User: The target is a calcium-binding protein from Nostocales.

Target sequence: MGWYYYLDDRLHFPFQAKWISRKRPEGRDVEVIEMSPEDDCLHDMFVEVRYQEGTVDDIFSARLSEINPIDVNEETAEAVADWHYWVAQGYEF

Starting nanobody, numbered sequentially along the chain: QLQLVESGGGLVQAGGSMRLSCAASRNVQYWEQGWHRQAPGKQRELVAKIYLDTIDYADSVKGRFTISRDNTKNTVYLQMNSLKVEDTAVYYCAALRVRRKETYWGQGTQVTVSS

A model of the two together, with the target as the first chain:
Amino acid sequence: MGWYYYLDDRLHFPFQAKWISRKRPEGRDVEVIEMSPEDDCLHDMFVEVRYQEGTVDDIFSARLSEINPIDVNEETAEAVADWHYWVAQGYEF
Amino acid sequence: QLQLVESGGGLVQAGGSMRLSCAASRNVQYWEQGWHRQAPGKQRELVAKIYLDTIDYADSVKGRFTISRDNTKNTVYLQMNSLKVEDTAVYYCAALRVRRKETYWGQGTQVTVSS
């Protein structure tokens, strides 16, 4: 099954999200722009995010498992939740 | 996947103005959007591009052309003022997913500047 293509098809970009990592458990507000290039997603799913605060304006890749959508449509919420569930089960792909 | 439709071309007198539009079939606010042109017998050249809030122009059009966009309409514009005969070309809209290196082109619109 092509998780990359499933996510690329189902996620409605752009969308708002909280990016939560171990280093920043409070999270950061980001806008999720698109899937990262397929070649970057061979062993995990990544998305390109824009972070803006003060004079900082950065675009970088973040793990989809660390992305928590905010006020998104049902299709986007469901697709992110599907990936989170897959990762939580410890499955390989 | 993505359709780009240019409009607004035609015939204009030298010194005149014209505005081109390019409507995208989906949200492209995070793509690099731009205009290129190709005169007869010449290579296609960049005219103007916009990526995020950064705008770049070819030297030959600086001060005369302005690129802008309306993300609520998924549309990018090229305002062309003080037109010269050498601006005569087919103008192409382009949209590029920078990280994924995917480029989409419109069909082109003819701009003809008469003296």

Model: All structures and outcomes here are model predictions, so experiments could show something different.

User: The binder's Tyr30, in CDR1, rests against target Pro14, Glu31, Ile33 and Arg50 and hydrogen-bonds to Glu31. After Tyr30Asn, how well does it bind?

Model: Far less well, according to the prediction. No reliable bound arrangement emerges, probably because asparagine is too small to cover the surface under the aromatic ring. The starting design remains our reference.

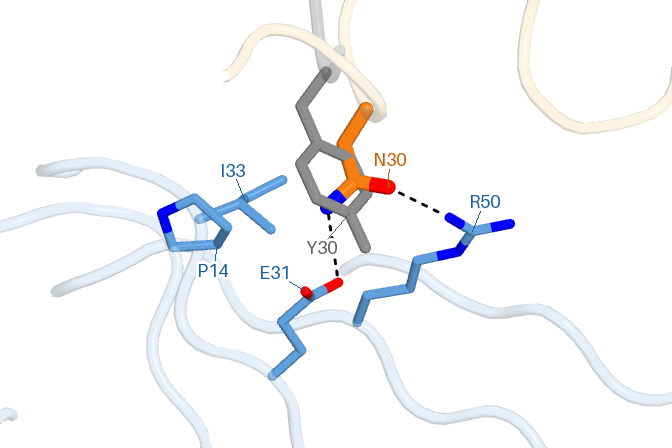
Tyr30Asn, with the old side chain in gray, the new one in orange, and target Pro14, Glu31, Ile33 and Arg50 in blue. Each close-up shows one of several predicted models, with close polar atoms joined by dashes; the text goes by what most predictions agree on, which may be fewer bonds.

User: Leu52 in CDR2 grazes target Arg50 and Ile59. I only have budget for variants that improve binding. Does Leu52Arg qualify?

Model: It doesn't; predicted binding drops sharply, and the binder's placement becomes uncertain. A long, positive side chain near target Arg50 may cause repulsion or crowding.

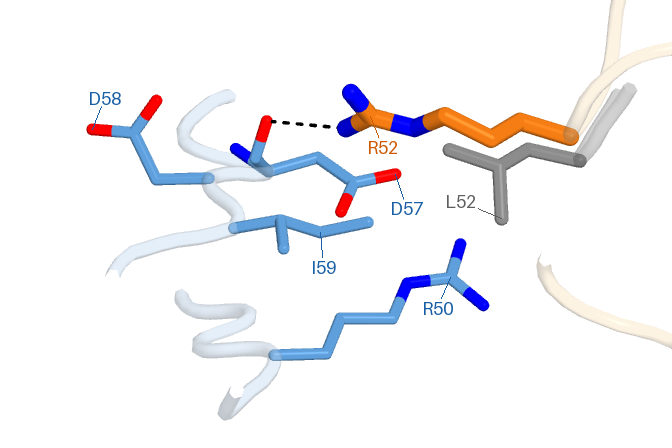
Leu52Arg beside target Arg50, Asp57, Asp58 and Ile59.

User: Trp31 in CDR1 has no consistent contact with the target. Claim: Trp31Ile binds better than the reference. Agree or disagree?

Model: Agree, it is predicted to bind better and becomes the reference. Ile31 makes no stable contact either, but binder Tyr30 gains a hydrogen bond to target Arg50, while binder Arg99 loses its contacts with target Pro37 and Asp40. The smaller residue may let neighboring Tyr30 settle more favorably.

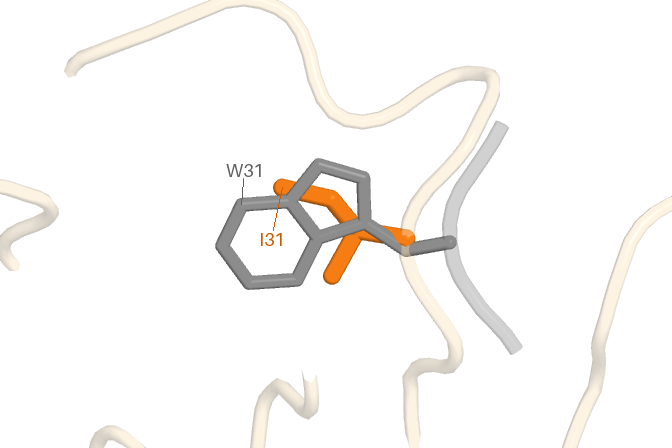
Trp31Ile, with no target residue near enough to show.

User: Arg26 in CDR1 brushes target Asp8, Asp9 and Leu11. Arg100 in CDR3 forms a salt bridge with target Asp8 and lies against Glu34 and Pro37. Does Arg26Thr/Arg100Val leave binding intact?

Model: No, it severely impairs modelled binding, leaving no trustworthy pose. Removing positive charges near acidic target residues may contribute, but neither mutation can be blamed individually.

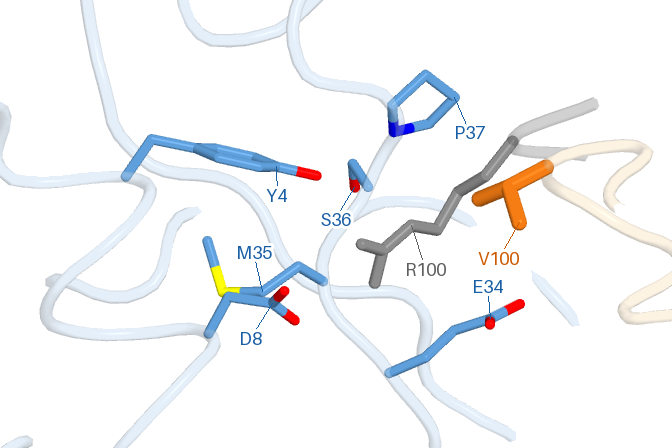
Arg100Val near target Asp8, Glu34 and Pro37.

User: Does Arg100Lys, which keeps the positive charge facing target Asp8, strengthen the binder's hold?

Model: No, binding is computed to be much weaker, with no well-defined complex. Charge alone seems insufficient here: lysine may reproduce neither arginine's reach nor its packing.

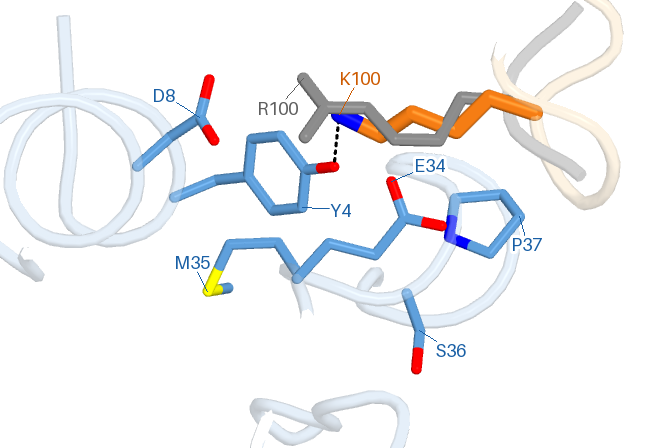
Arg100Lys alongside target Asp8, Glu34 and Pro37.

User: Asn27 in CDR1 sits against target Pro14. How well does the binder do after Asn27Leu?

Model: It is expected to bind far worse, and it cannot be placed with confidence. Asparagine's compact, polar side chain may suit this spot or help shape the loop.

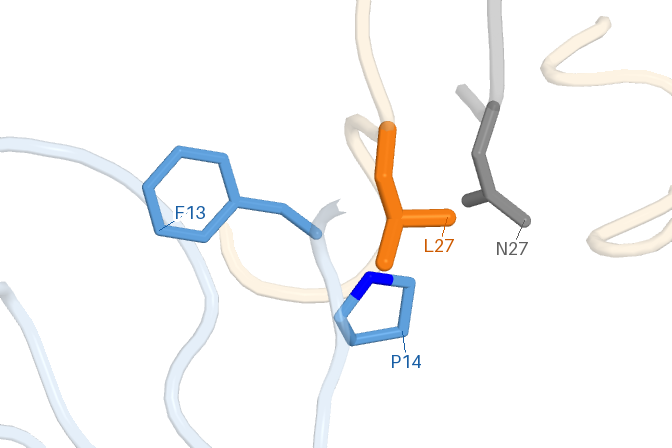
Asn27Leu next to target Phe13 and Pro14.

User: Neither Gln33 in CDR1 nor Thr103 in CDR3 touches the target consistently. Does Gln33Met/Thr103Leu earn a place in my budget?

Model: It does; predicted binding goes up, making this the new reference. Neither new side chain engages the target steadily, but binder Arg26 gains a salt bridge with target Asp9. The benefit may come through loop positioning, and could belong to either mutation or both.

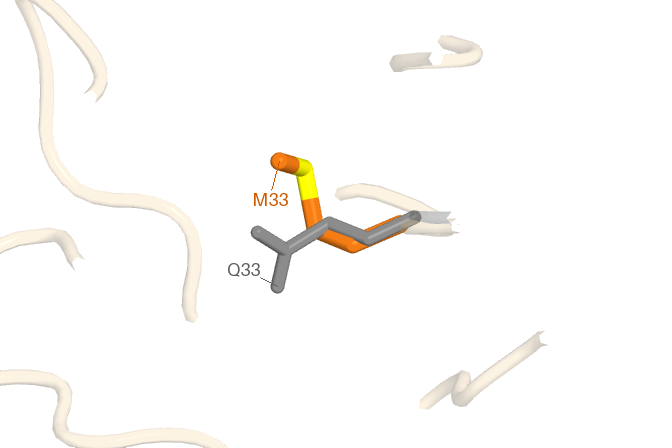
Gln33Met, with no target residue within drawing range.

User: Binder Arg100 still pairs with target Asp8 and leans on Glu34 and Pro37. I claim Arg100Tyr beats the reference. Do you agree?

Model: I disagree; it is predicted to bind much worse, without a convincing pose. The broad, rigid ring probably fits this patch poorly and offers nothing to offset the lost salt bridge.

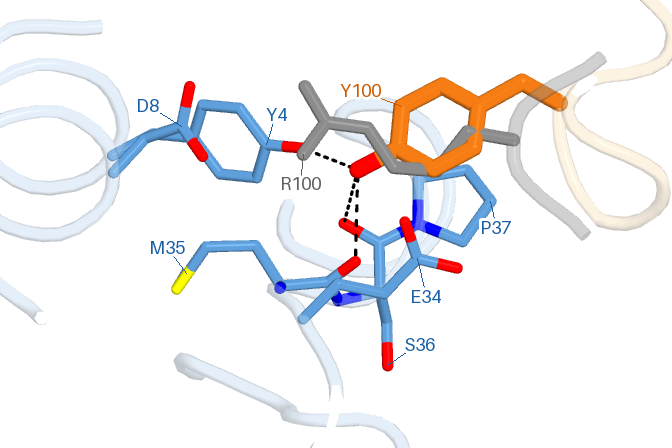
Arg100Tyr with target Tyr4, Asp8 and Glu34 through Pro37.

User: Binder Arg26 now hydrogen-bonds to the backbone of target Asp8 and pairs with Asp9. Gln29, also in CDR1, skims target Pro14 and Glu31. Does Arg26Val/Gln29Asp preserve binding?

Model: No, computed binding declines. Val26 has no lasting contact, and Asp29 only grazes target Pro14. Losing the arginine's interactions could be responsible, as could adding negative charge near target Glu31.

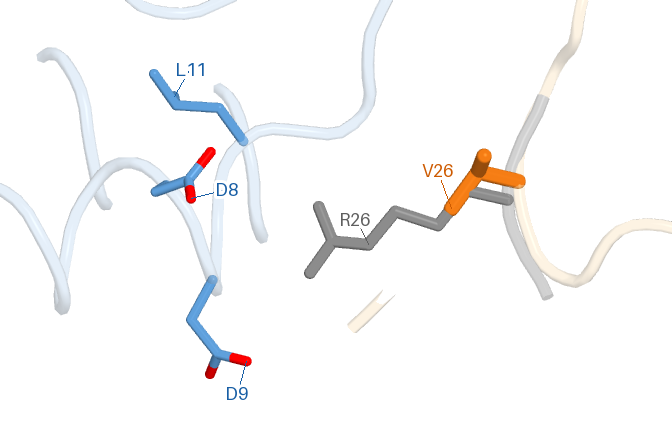
Arg26Val beside target Asp8, Asp9 and Leu11.

User: Does Arg26Tyr alone, replacing that same partner of target Asp8 and Asp9, tighten the grip?

Model: No, predicted binding gets weaker. Tyr26 finds no steady partner, which suggests that this acidic patch favors arginine's charge and hydrogen bonding over a neutral ring.

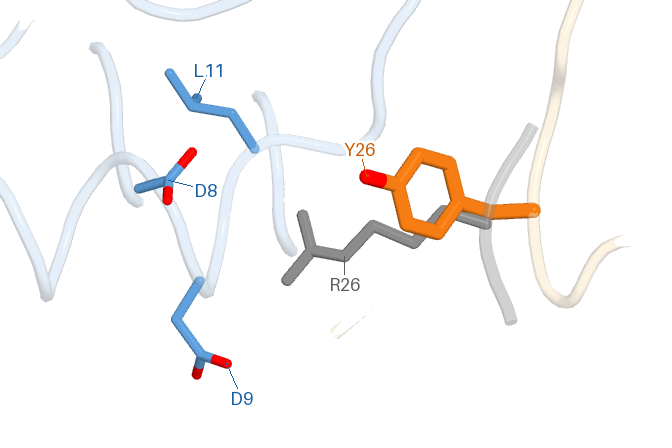
Arg26Tyr near target Asp8, Asp9 and Leu11.

User: Arg99 in CDR3 lies along target Glu48 and Ile59, forming a salt bridge with Glu48. How is binding after Arg99Gln?

Model: The prediction is that it is weaker than before. Gln99 keeps the packing against both residues but lacks the salt bridge, so the charge pair probably contributes beyond simple contact.

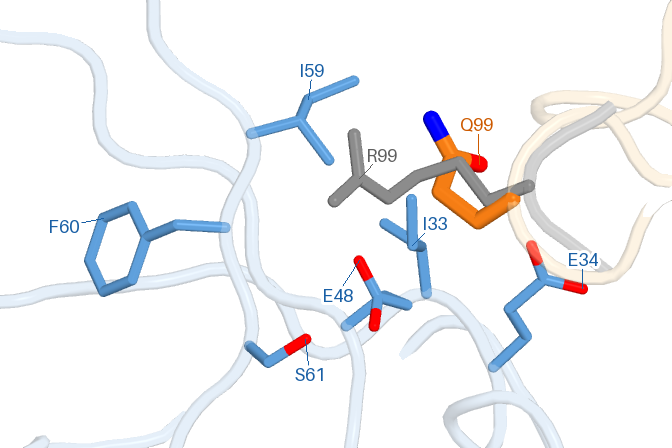
Arg99Gln among target Glu34, Glu48 and Ile59.

User: Arg26Met puts a flexible, neutral chain where the binder's arginine meets target Asp8 and Asp9. Is that an improvement worth paying for?

Model: It isn't; modelled binding falls steeply. Met26 makes no persistent contact, so length without charge seems a poor substitute. The contacts don't explain why the loss is larger than with tyrosine.

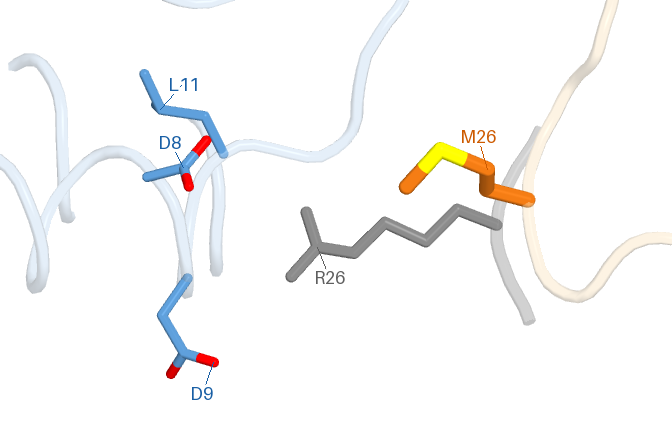
Arg26Met alongside target Asp8, Asp9 and Leu11.

User: Take binder Arg100 again, bridged to target Asp8 and resting on Glu34 and Pro37. Claim: Arg100Ile is a better binder than the reference. Agree or disagree?

Model: Agree, it is predicted to bind far better and takes over as the reference. Ile100 nestles against target Glu34, Met35, Ser36 and Pro37. Target Asp8 now forms salt bridges with binder Arg97 and Arg26, the latter giving up target Asp9, and binder Arg99 adds packing against target Glu34. Isoleucine's compact, branched shape probably suits this stretch while the other arginines satisfy the nearby charge.

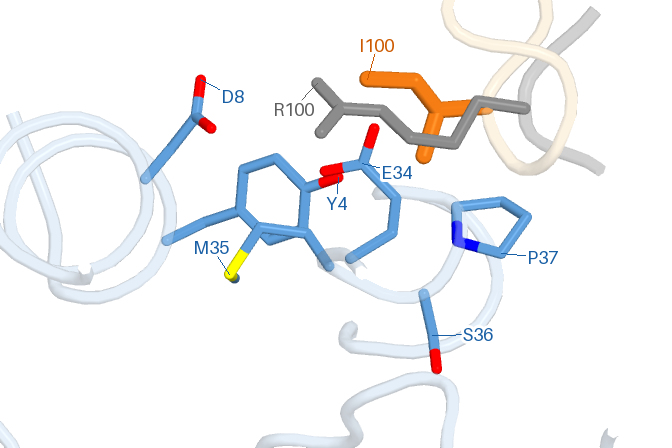
Arg100Ile with target Asp8 and Glu34 through Pro37.

User: Binder Tyr30 covers target Pro14, Glu31, Ile33 and Arg50, with hydrogen bonds to Glu31 and Arg50. Does Tyr30Gly leave binding intact?

Model: No, predicted binding suffers badly, and no dependable pose remains. Glycine removes the side chain entirely and may loosen the loop. As with asparagine, the loss points to tyrosine as an anchor.

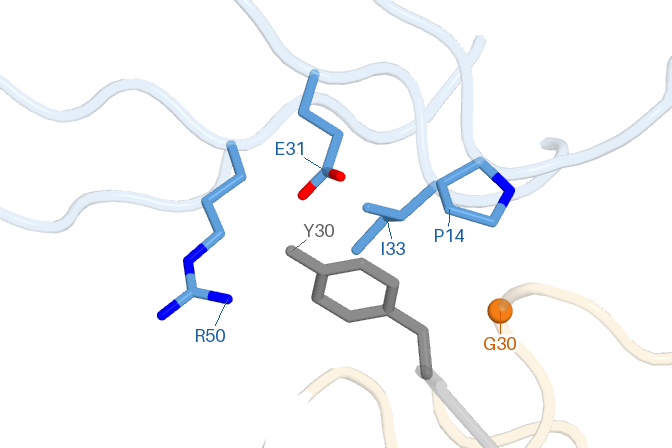
Tyr30Gly facing target Pro14, Glu31, Ile33 and Arg50.

User: Binder Ile100 contacts the target from Glu34 through Pro37. Does Ile100Met strengthen the hold?

Model: No, computed binding is much weaker. Met100 keeps target Glu34 and Met35 and reaches Tyr4, but loses Ser36 and Pro37. Binder Arg99 also comes off target Glu34. Shape seems to matter here beyond hydrophobicity.

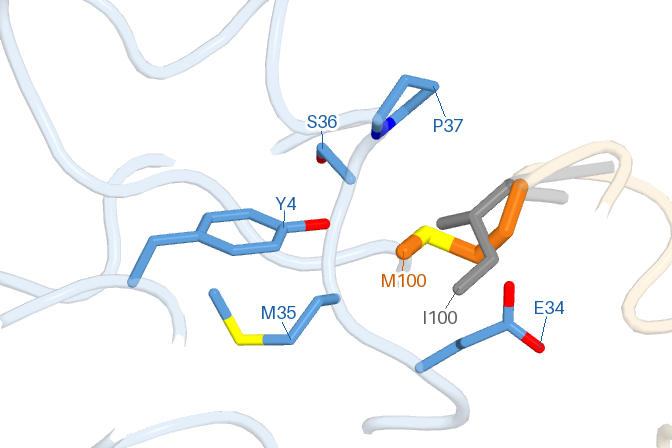
Ile100Met near target Tyr4 and Glu34 through Pro37.

User: Binder Leu52 now has no regular target contact, while Arg97 in CDR3 forms salt bridges with target Asp8 and Glu34 and presses against the latter. How well does Leu52Asp/Arg97His bind?

Model: Far less well in the prediction, with no clear placement on the target. Histidine is shorter and mostly neutral, so it probably cannot maintain those bridges, though the binder's new Asp52 may also contribute.

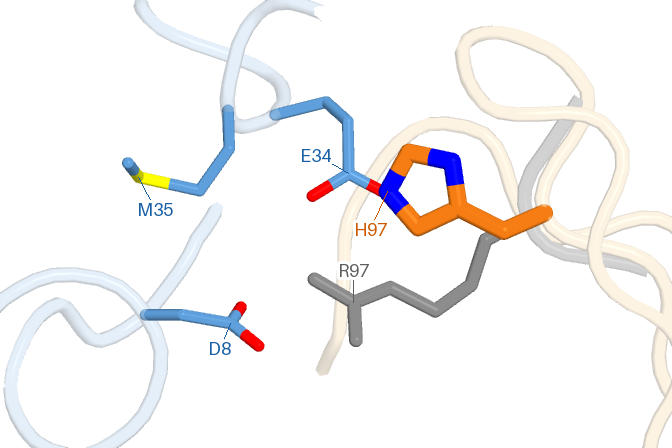
Arg97His, overlaid on the reference pose, with target Asp8, Glu34 and Met35.

User: Binder Asn27 touches target Pro14, and binder Ile100 spans target Glu34 through Pro37. Does Asn27Tyr/Ile100Leu qualify for my budget?

Model: It doesn't; expected binding goes down by a large margin. Tyr27 lies against target Phe13 instead and hydrogen-bonds to Glu34. Leu100 retains only target Glu34, and binder Arg99 loses its packing there. Leucine's different branching may fit less well, but this variant cannot separate the two mutations.

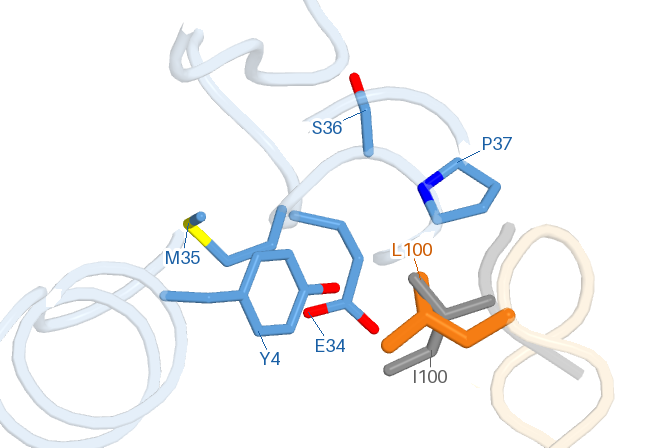
Ile100Leu beside target Tyr4 and Glu34 through Pro37.

User: Which design comes out best overall?

Model: The one carrying Trp31Ile/Gln33Met/Arg100Ile/Thr103Leu. It is predicted to bind far better than the starting nanobody, with a confidently modelled interface.

Final sequence: QLQLVESGGGLVQAGGSMRLSCAASRNVQYIEMGWHRQAPGKQRELVAKIYLDTIDYADSVKGRFTISRDNTKNTVYLQMNSLKVEDTAVYYCAALRVRIKELYWGQGTQVTVSS

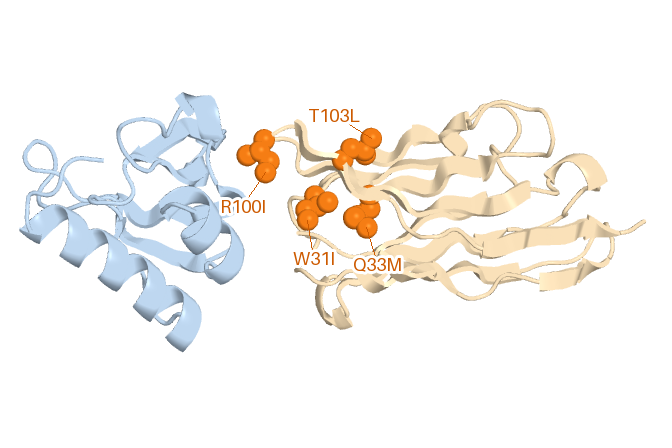
The final complex, with the target in pale blue, the binder in pale orange, and side chains that differ from the start as orange spheres.

User: What does this target want from a binder?

Model: The predictions favor an interface carried by CDR1 and CDR3, combining arginines at acidic sites with closely fitted packing. Binder Arg26 engages target Asp8, binder Arg97 bridges target Asp8 and Glu34, and binder Arg99 pairs with target Glu48.

For packing, they favor tyrosine at binder position 30, covering target Pro14 and Ile33 while hydrogen-bonding to Glu31 and Arg50. They also favor a compact asparagine at 27 against target Pro14, and isoleucine at 100 along target Glu34 through Pro37. Binder Ile31 and the Met33/Leu103 pair appear to help indirectly.

They argue against shrinking binder Tyr30, removing the charges at 26 and 99 and probably 97, placing arginine at 52, or putting a bulkier hydrophobic residue at 27. At position 100, they favor isoleucine's particular shape, so avoid assuming that a similar hydrophobic side chain will do.